# Minibinder variants against a putative transcriptional regulator

The target was a putative transcriptional regulator from Staphylococcaceae.

Target sequence: MLENDYAKLLIKKRRSLNMTQSEVAIKVGISRTYYTDIENGRSFPSGRTMLKINEVLPIFFIINDANRDYKEA

Starting binder sequence: MSEEEVVERVKRRLEEYVKEHPEKREKYEKLKKSIAEKVNNFFSIFPPKPNSEENFEAIEEVIYELLKRELQ

In silico complex, binder last:
């Protein structure tokens, strides 16, 4: 299993929001398989995909001060 | 690619953006002082995989877009 901090943050944030991998994939607009590969560290997303994921699972802490991201909800 | 190269590419892309949006120049000059720090912090949290130009390119795109949003 990959020791990628991005993948770990995705898992933690998704679970904190009580979402399934399928629900995240749907909201992001990518396949469930692709999202699962990202979350398990088998694929690394493009920057555009990372931004789309961040809109559903906010983990980047340099986004708008009013909606600051946290590592965990 | 290197972290320093990402910093330079992000600055170059933001300069091009600001040329087309001169009202944003003042905000950019303030932001410019912190770009290297923000890039360094991002790589500290999201280290790229070894031999991965695609990781560096993805991170460059994310940082550029997030900083461009700060100029809004």
């Amino acid at each position: 299993m990959l020791e990628n901090d991005y993948a770990k943050l995705l898992i933690k944030k998704r679970r904190s929001l009580n979402m399934t991998q399928s629900e995240v994939a749907i909201k992001v607009g990518i396949s469930r398989t692709y999202y699962t590969d990202i979350e398990n560290g088998r694929s690394f997303p493009s920057g555009r995909t990372m931004l789309k994921i961040n809109e559903v699972l906010p983990i980047f802490f340099i986004i708008n001060d009013a909606n600051r991201d946290y590592k965990e909800a | 690619m290197s972290e320093e190269e990402v910093v330079e590419r992000v600055k170059r892309r933001l300069e091009e953006y600001v040329k087309e949006h001169p009202e944003k120049r003042e905000k950019y000059e303030k932001l410019k002082k912190s770009i290297a720090e923000k890039v360094n912090n991002f790589f500290s949290i999201f280290p790229p995989k070894p031999n991965s130009e695609e990781n560096f390119e993805a991170i460059e795109e994310v940082i550029y877009e997030l900083l461009k949003r700060e100029l809004q």

Every structure and every effect on binding described here came from computation, not experiment.

## Trial 1: L66W

With L66W included, the binder was predicted to underperform the parent sequence, here the starting design. In binder helix 3, Leu66 had packed against target Phe60 and Ile63. Tryptophan may have been too bulky for this hydrophobic patch, but the variant could not be placed reliably on the target.

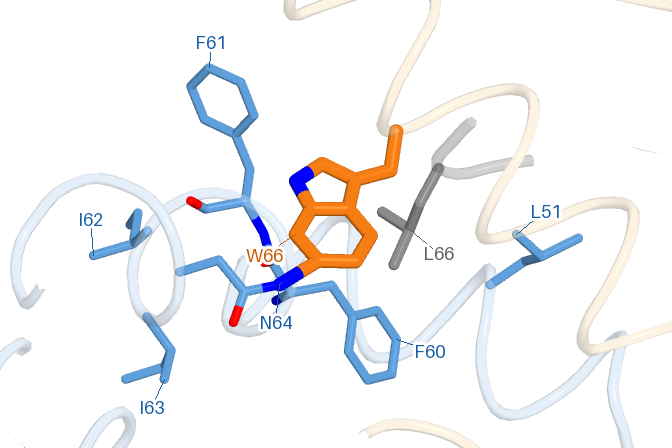
L66W near target Phe60 and Ile63, with the old side chain gray, the new one orange and target residues blue. Here and below, any dashes link polar atoms that lie close in one sampled model; the discussion ignores those that don't recur across predictions.

## Trial 2: L66F

The L66F swap reduced predicted affinity. Again, no dependable model showed what became of the contacts with target Phe60 and Ile63. Two losses with aromatic rings suggested that binder position 66 suited a smaller, aliphatic side chain.

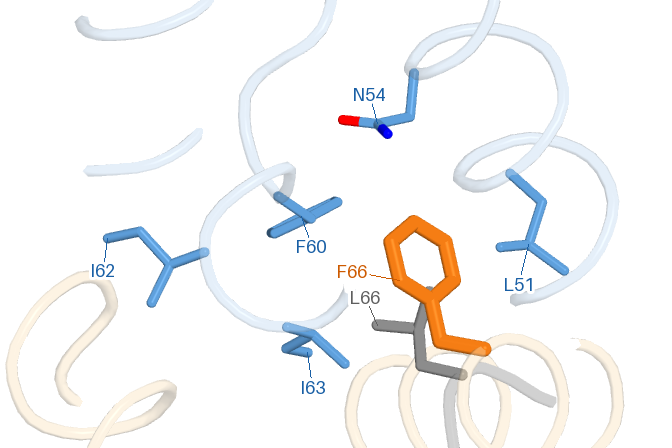
L66F beside target Leu51, Phe60, Ile62 and Ile63.

## Trial 3: I45F/V62W

Following I45F/V62W, modelled binding was reduced. Binder Ile45, in helix 2, had only grazed target Asp5 and Leu9, while binder Val62, in helix 3, sat against target Gly47, Met50, Leu51 and Phe60. Tryptophan could have crowded that closely surrounded site, though the pose was uncertain and neither swap was tested alone.

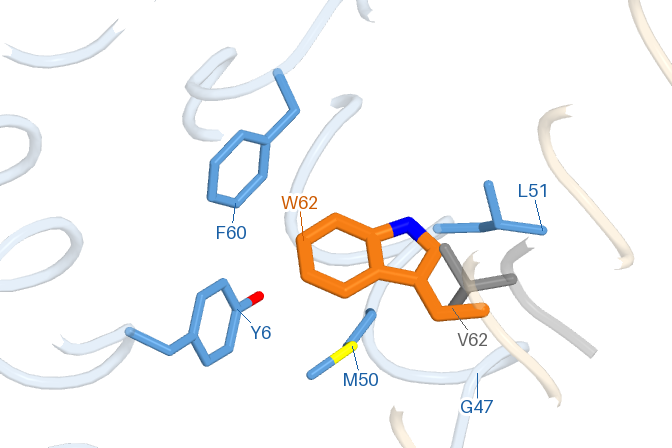
V62W among target Gly47, Met50, Leu51 and Phe60.

## Trial 4: L66I

Variant L66I roughly matched the parent sequence in predicted affinity and was not kept. Isoleucine preserved leucine's size and hydrophobicity, plausibly suiting target Phe60 and Ile63 better than the rings had. Its own contacts could not be established.

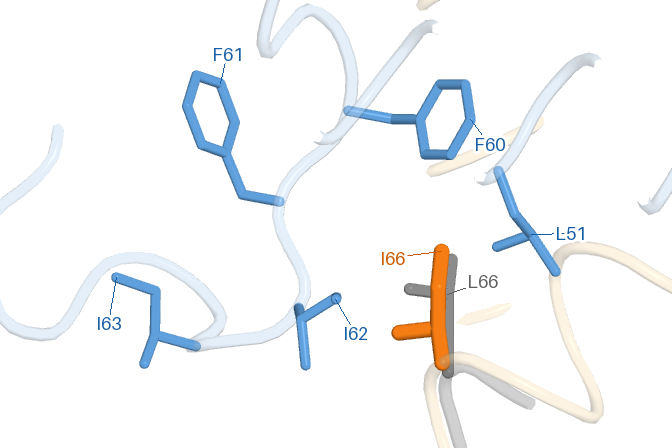
L66I with target Leu51, Phe60 and Ile63.

## Trial 5: F42W/A58V

Predicted binding deteriorated after F42W/A58V. Binder Phe42, in helix 2, had rested on target Phe60, and binder Ala58, in helix 3, on target Phe44 and Ser46. Both swaps added bulk where the proteins already met, and valine also favors helices less than alanine does. Without a trustworthy pose, the cause stayed open.

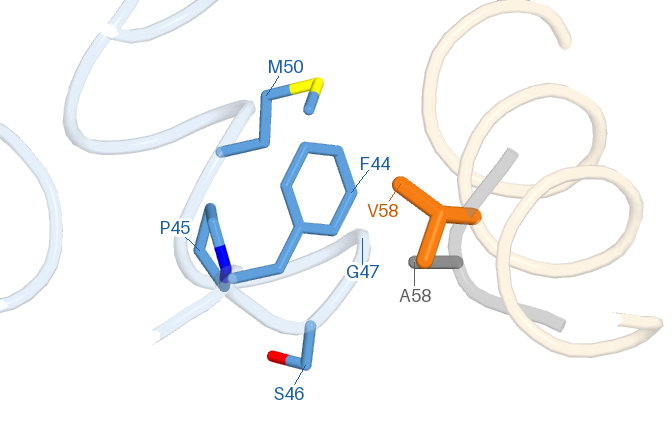
A58V near target Phe44, Pro45 and Ser46.

## Trial 6: A58L/L66R

As long as it carried A58L/L66R, the binder was expected to trail the parent sequence. The swaps enlarged the residue facing target Phe44 and Ser46 and put a charge where leucine had met target Phe60 and Ile63. Either crowding or charge burial could have been costly, but the variant's placement was unresolved.

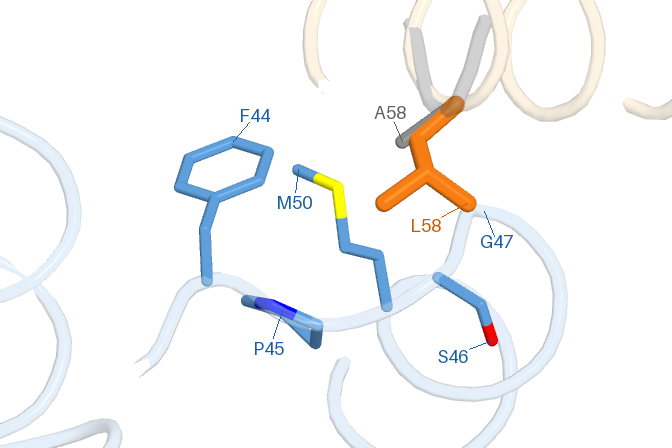
A58L laid onto the earlier design's pose, near target Phe44, Ser46 and Met50.

## Trial 7: N55Q

The N55Q swap enhanced predicted affinity, and this variant became the parent sequence. Binder residue 55, in helix 3, lay against target Phe44 both before and after. Glutamine's extra methylene may have offered the ring more surface while keeping a polar tip. The binder also shifted, separating its Glu61 from target Gly47, so the gain need not have been local.

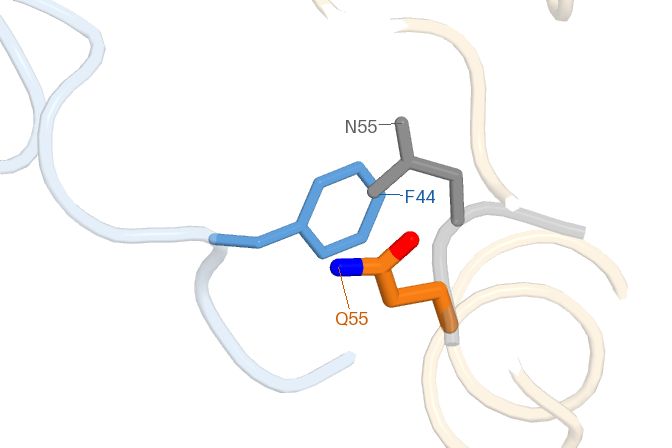
N55Q beside target Phe44.

## Trial 8: V10I/I45V

Following V10I/I45V, computed binding was weaker. Binder position 10, in helix 1, made no lasting target contact with either side chain. In the new parent sequence, Ile45 packed against target Asp5, Tyr6 and Leu9 and shared a backbone hydrogen bond with that tyrosine; Val45 only brushed those residues. The looser fit was the likelier cause, although an effect of V10I on the fold could not be excluded.

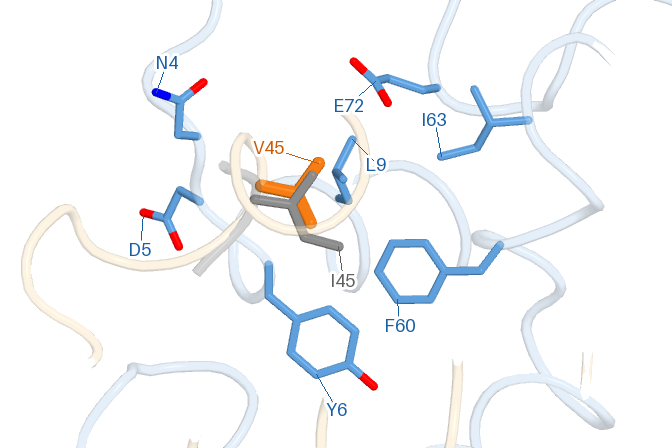
I45V near target Asp5, Tyr6 and Leu9.

## Trial 9: A58M/E65A

Variant A58M/E65A had lower predicted affinity than the parent sequence. Where binder Ala58 had touched target Ser46, methionine also reached target Phe44, Gly47 and Met50. Binder position 65, in helix 3, stayed against target Leu51.

The pose moved, bringing binder Leu66 to target Leu51 but parting binder Ile59 from target Phe44 and binder Val62 from target Phe60. Methionine may have gained contacts at its neighbors' expense, though E65A could also have contributed.

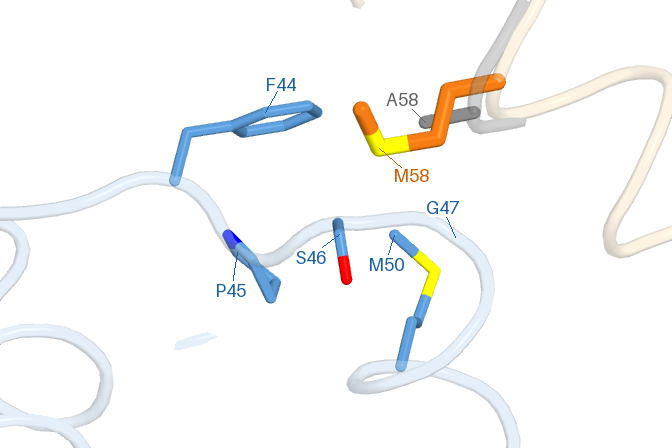
A58M with target Phe44, Ser46, Gly47 and Met50.

## Trial 10: F42W/Q55L

Modelled binding deteriorated sharply after F42W/Q55L. Binder Phe42 had contacted target Phe60 and Ile63, and binder Gln55 had contacted target Phe44. The swaps enlarged the first side chain and stripped the second of its amide, but no reliable pose emerged to explain the loss. F42W had now appeared in two losing pairs, never alone.

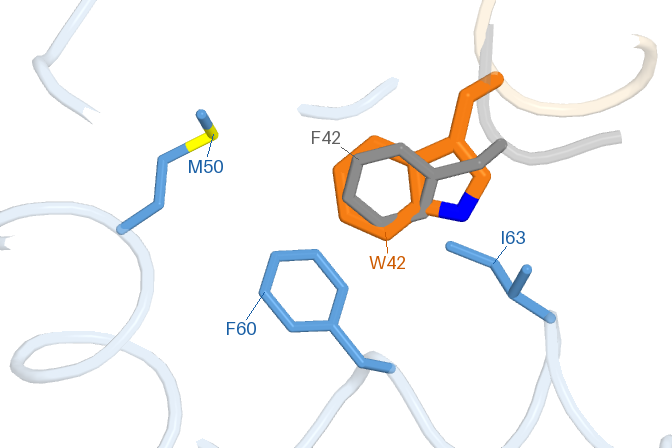
F42W laid onto the earlier design's pose, near target Met50, Phe60 and Ile63.

## Trial 11: F42Y/F46L

With F42Y/F46L in place, the binder was predicted to bind less well than the parent sequence. Binder Tyr42 kept target Phe60 but traded target Ile63 for Phe61. In the binder's loop, Phe46 had spanned target Tyr6, Phe44 and Met50, of which leucine reached only Phe44. The binder shifted, and its Ile59 lost target Phe44. Removing the broad ring at position 46 plausibly mattered, though the new hydroxyl at 42 might have too.

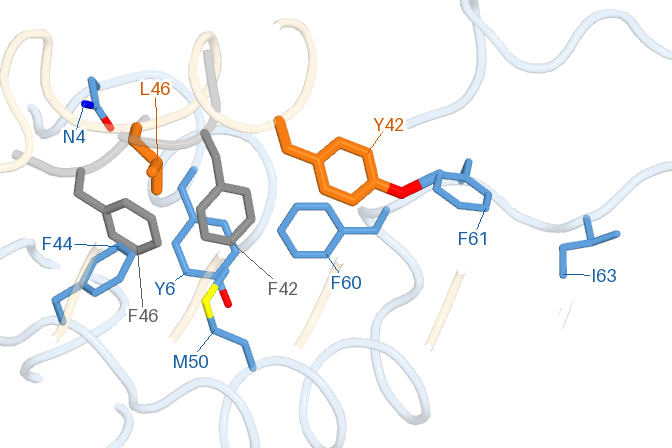
F42Y/F46L among target Tyr6, Phe44, Met50, Phe60 and Phe61.

## Trial 12: K30H/E70Q

The K30H/E70Q swaps enhanced computed affinity, and both were carried forward. Binder position 30, in helix 2, had no persistent target contact before or after. In binder helix 3, Glu70 had packed against target Asn64, which glutamine only skimmed. Two charged side chains became largely neutral, but the contacts did not explain the gain.

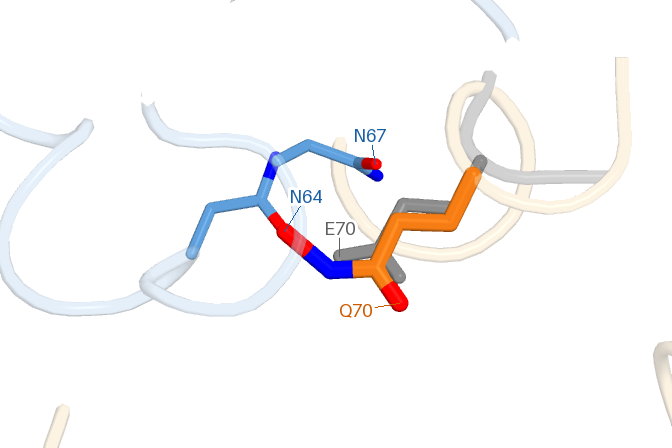
E70Q near target Asn64 and Asn67.

## Trial 13: Q55I

Following Q55I, predicted binding was reduced. Binder Ile55 still met target Phe44, but the pose changed. Binder Phe46 gained target Phe60, and binder Ala58 gained target Phe44; meanwhile, binder Ile59 left that ring and binder Ile45 lost its backbone hydrogen bond to target Tyr6. A branched hydrophobic residue apparently seated the binder less well than the longer, flexible glutamine.

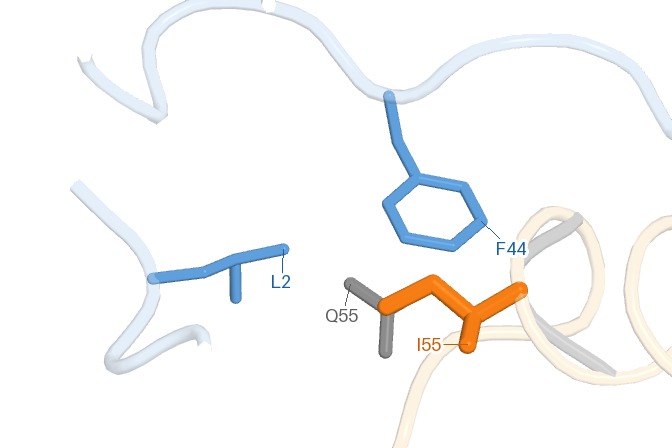
Q55I near target Leu2 and Phe44, with the old binder laid onto the new pose.

## Trial 14: S34T/K38N

Variant S34T/K38N showed increased predicted affinity and became the parent sequence. Both swaps lay in binder helix 2, where Ser34 had lacked a stable contact and Lys38 had scarcely reached target Ile63. Binder Thr34 now met target Asn64, while binder Asn38 packed against target Ile62 and Ile63 and hydrogen-bonded to the latter's backbone.

As the pose adjusted, binder Phe42 moved from target Ile63 to Ile62, binder Leu66 also gained target Ile62, and binder Phe46 reached target Phe60. Asparagine's short amide seemed well suited to the exposed backbone, although neither swap was isolated.

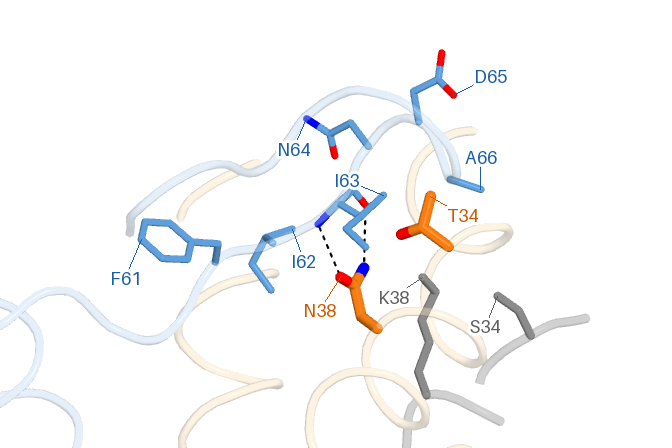
S34T/K38N alongside target Ile62, Ile63, Asn64 and Asp65.

## Trial 15: P47N

Computed binding improved after P47N, and the swap was kept. In the binder's loop, Pro47 had lightly touched target Asp5, whereas Asn47 formed a backbone-to-backbone hydrogen bond with target Asn4. Proline restricts the backbone and lacks an amide hydrogen, so its removal may have mattered more than the new side chain. Elsewhere, binder Gln70 replaced binder Thr34 against target Asn64, and binder Phe46 lost target Phe60.

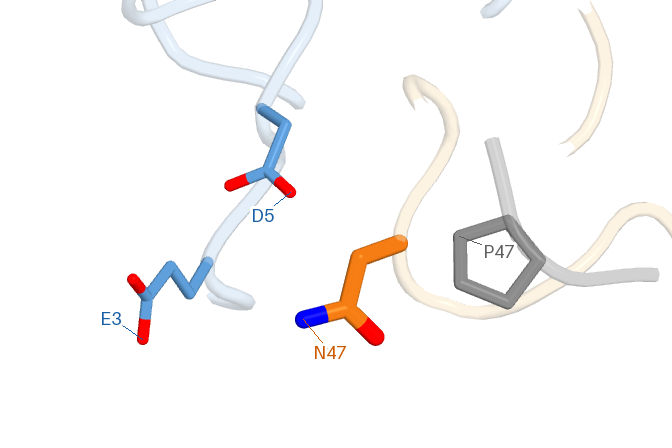
P47N near target Glu3 and Asp5, with the old binder laid onto the new pose.

## Trial 16: F46K

With F46K included, the binder was predicted to fall far behind the parent sequence. Binder Lys46 made backbone hydrogen bonds with target Asn4 and Tyr6 but gave up the ring's packing against target Tyr6, Phe44 and Met50. Binder Ile45 exchanged its hydrogen bond to target Tyr6 for packing, and binder Leu31 and Leu66 lost target Asn64 and Ala73, respectively. The new bonds apparently could not offset replacing an aromatic anchor with a charged chain.

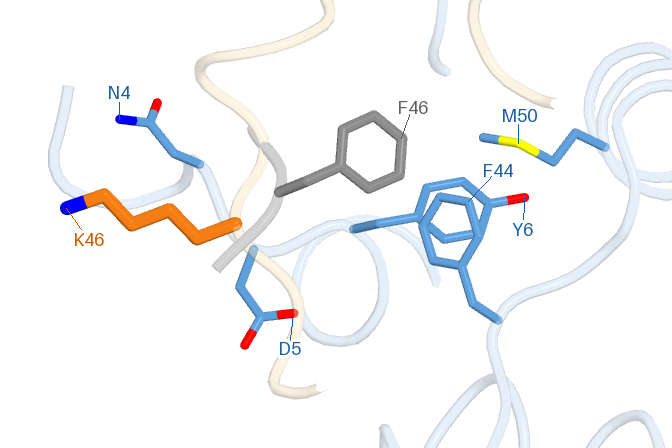
F46K among target Asn4, Tyr6, Phe44 and Met50.

## K30H/S34T/K38N/P47N/N55Q/E70Q

The best design was the variant from trial 15. It ranked far above the start in predicted binding, and its interface was modelled with confidence.

Final binder sequence: MSEEEVVERVKRRLEEYVKEHPEKREKYEHLKKTIAENVNNFFSIFNPKPNSEEQFEAIEEVIYELLKRQLQ

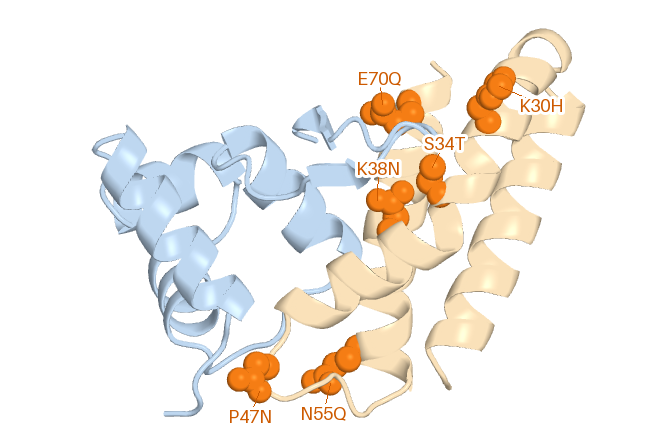
The whole final complex, with the target pale blue, the binder pale orange and side chains that differ from the start as orange spheres.

## What the predictions favored

The predictions favored a hydrophobic center of closely fitted side chains. Binder Phe46 bridged target Tyr6, Phe44 and Met50, and binder Phe42 covered target Phe60 and Ile62. The binder's aliphatic Val62 and Leu66 both met target Leu51 and Phe60, while its Ile45 met target Leu9 and Phe60. Around target Phe44 and Ser46, the preferred binder combined a flexible, polar Gln55 with a small Ala58 and a hydrophobic Ile59.

Around that center, the favored design bonded to the target's backbone: binder Thr34 and Asn38, both short and polar, to target Ile63, and the main chain of binder Ile45 and Asn47 to target Tyr6 and Asn4, respectively. Binder Gln70 hydrogen-bonded to target Asn64. Salt bridges joined binder Glu37 to target Arg68 and binder Arg69 to target Glu55, though no trial tested them.

Single swaps argued against aromatic rings at binder position 66, isoleucine or asparagine at 55, proline at 47 and, most strongly, lysine at 46. Extra bulk at 42, 58 or 62 and departures from isoleucine at 45 were also disfavored, but that evidence came only from paired swaps.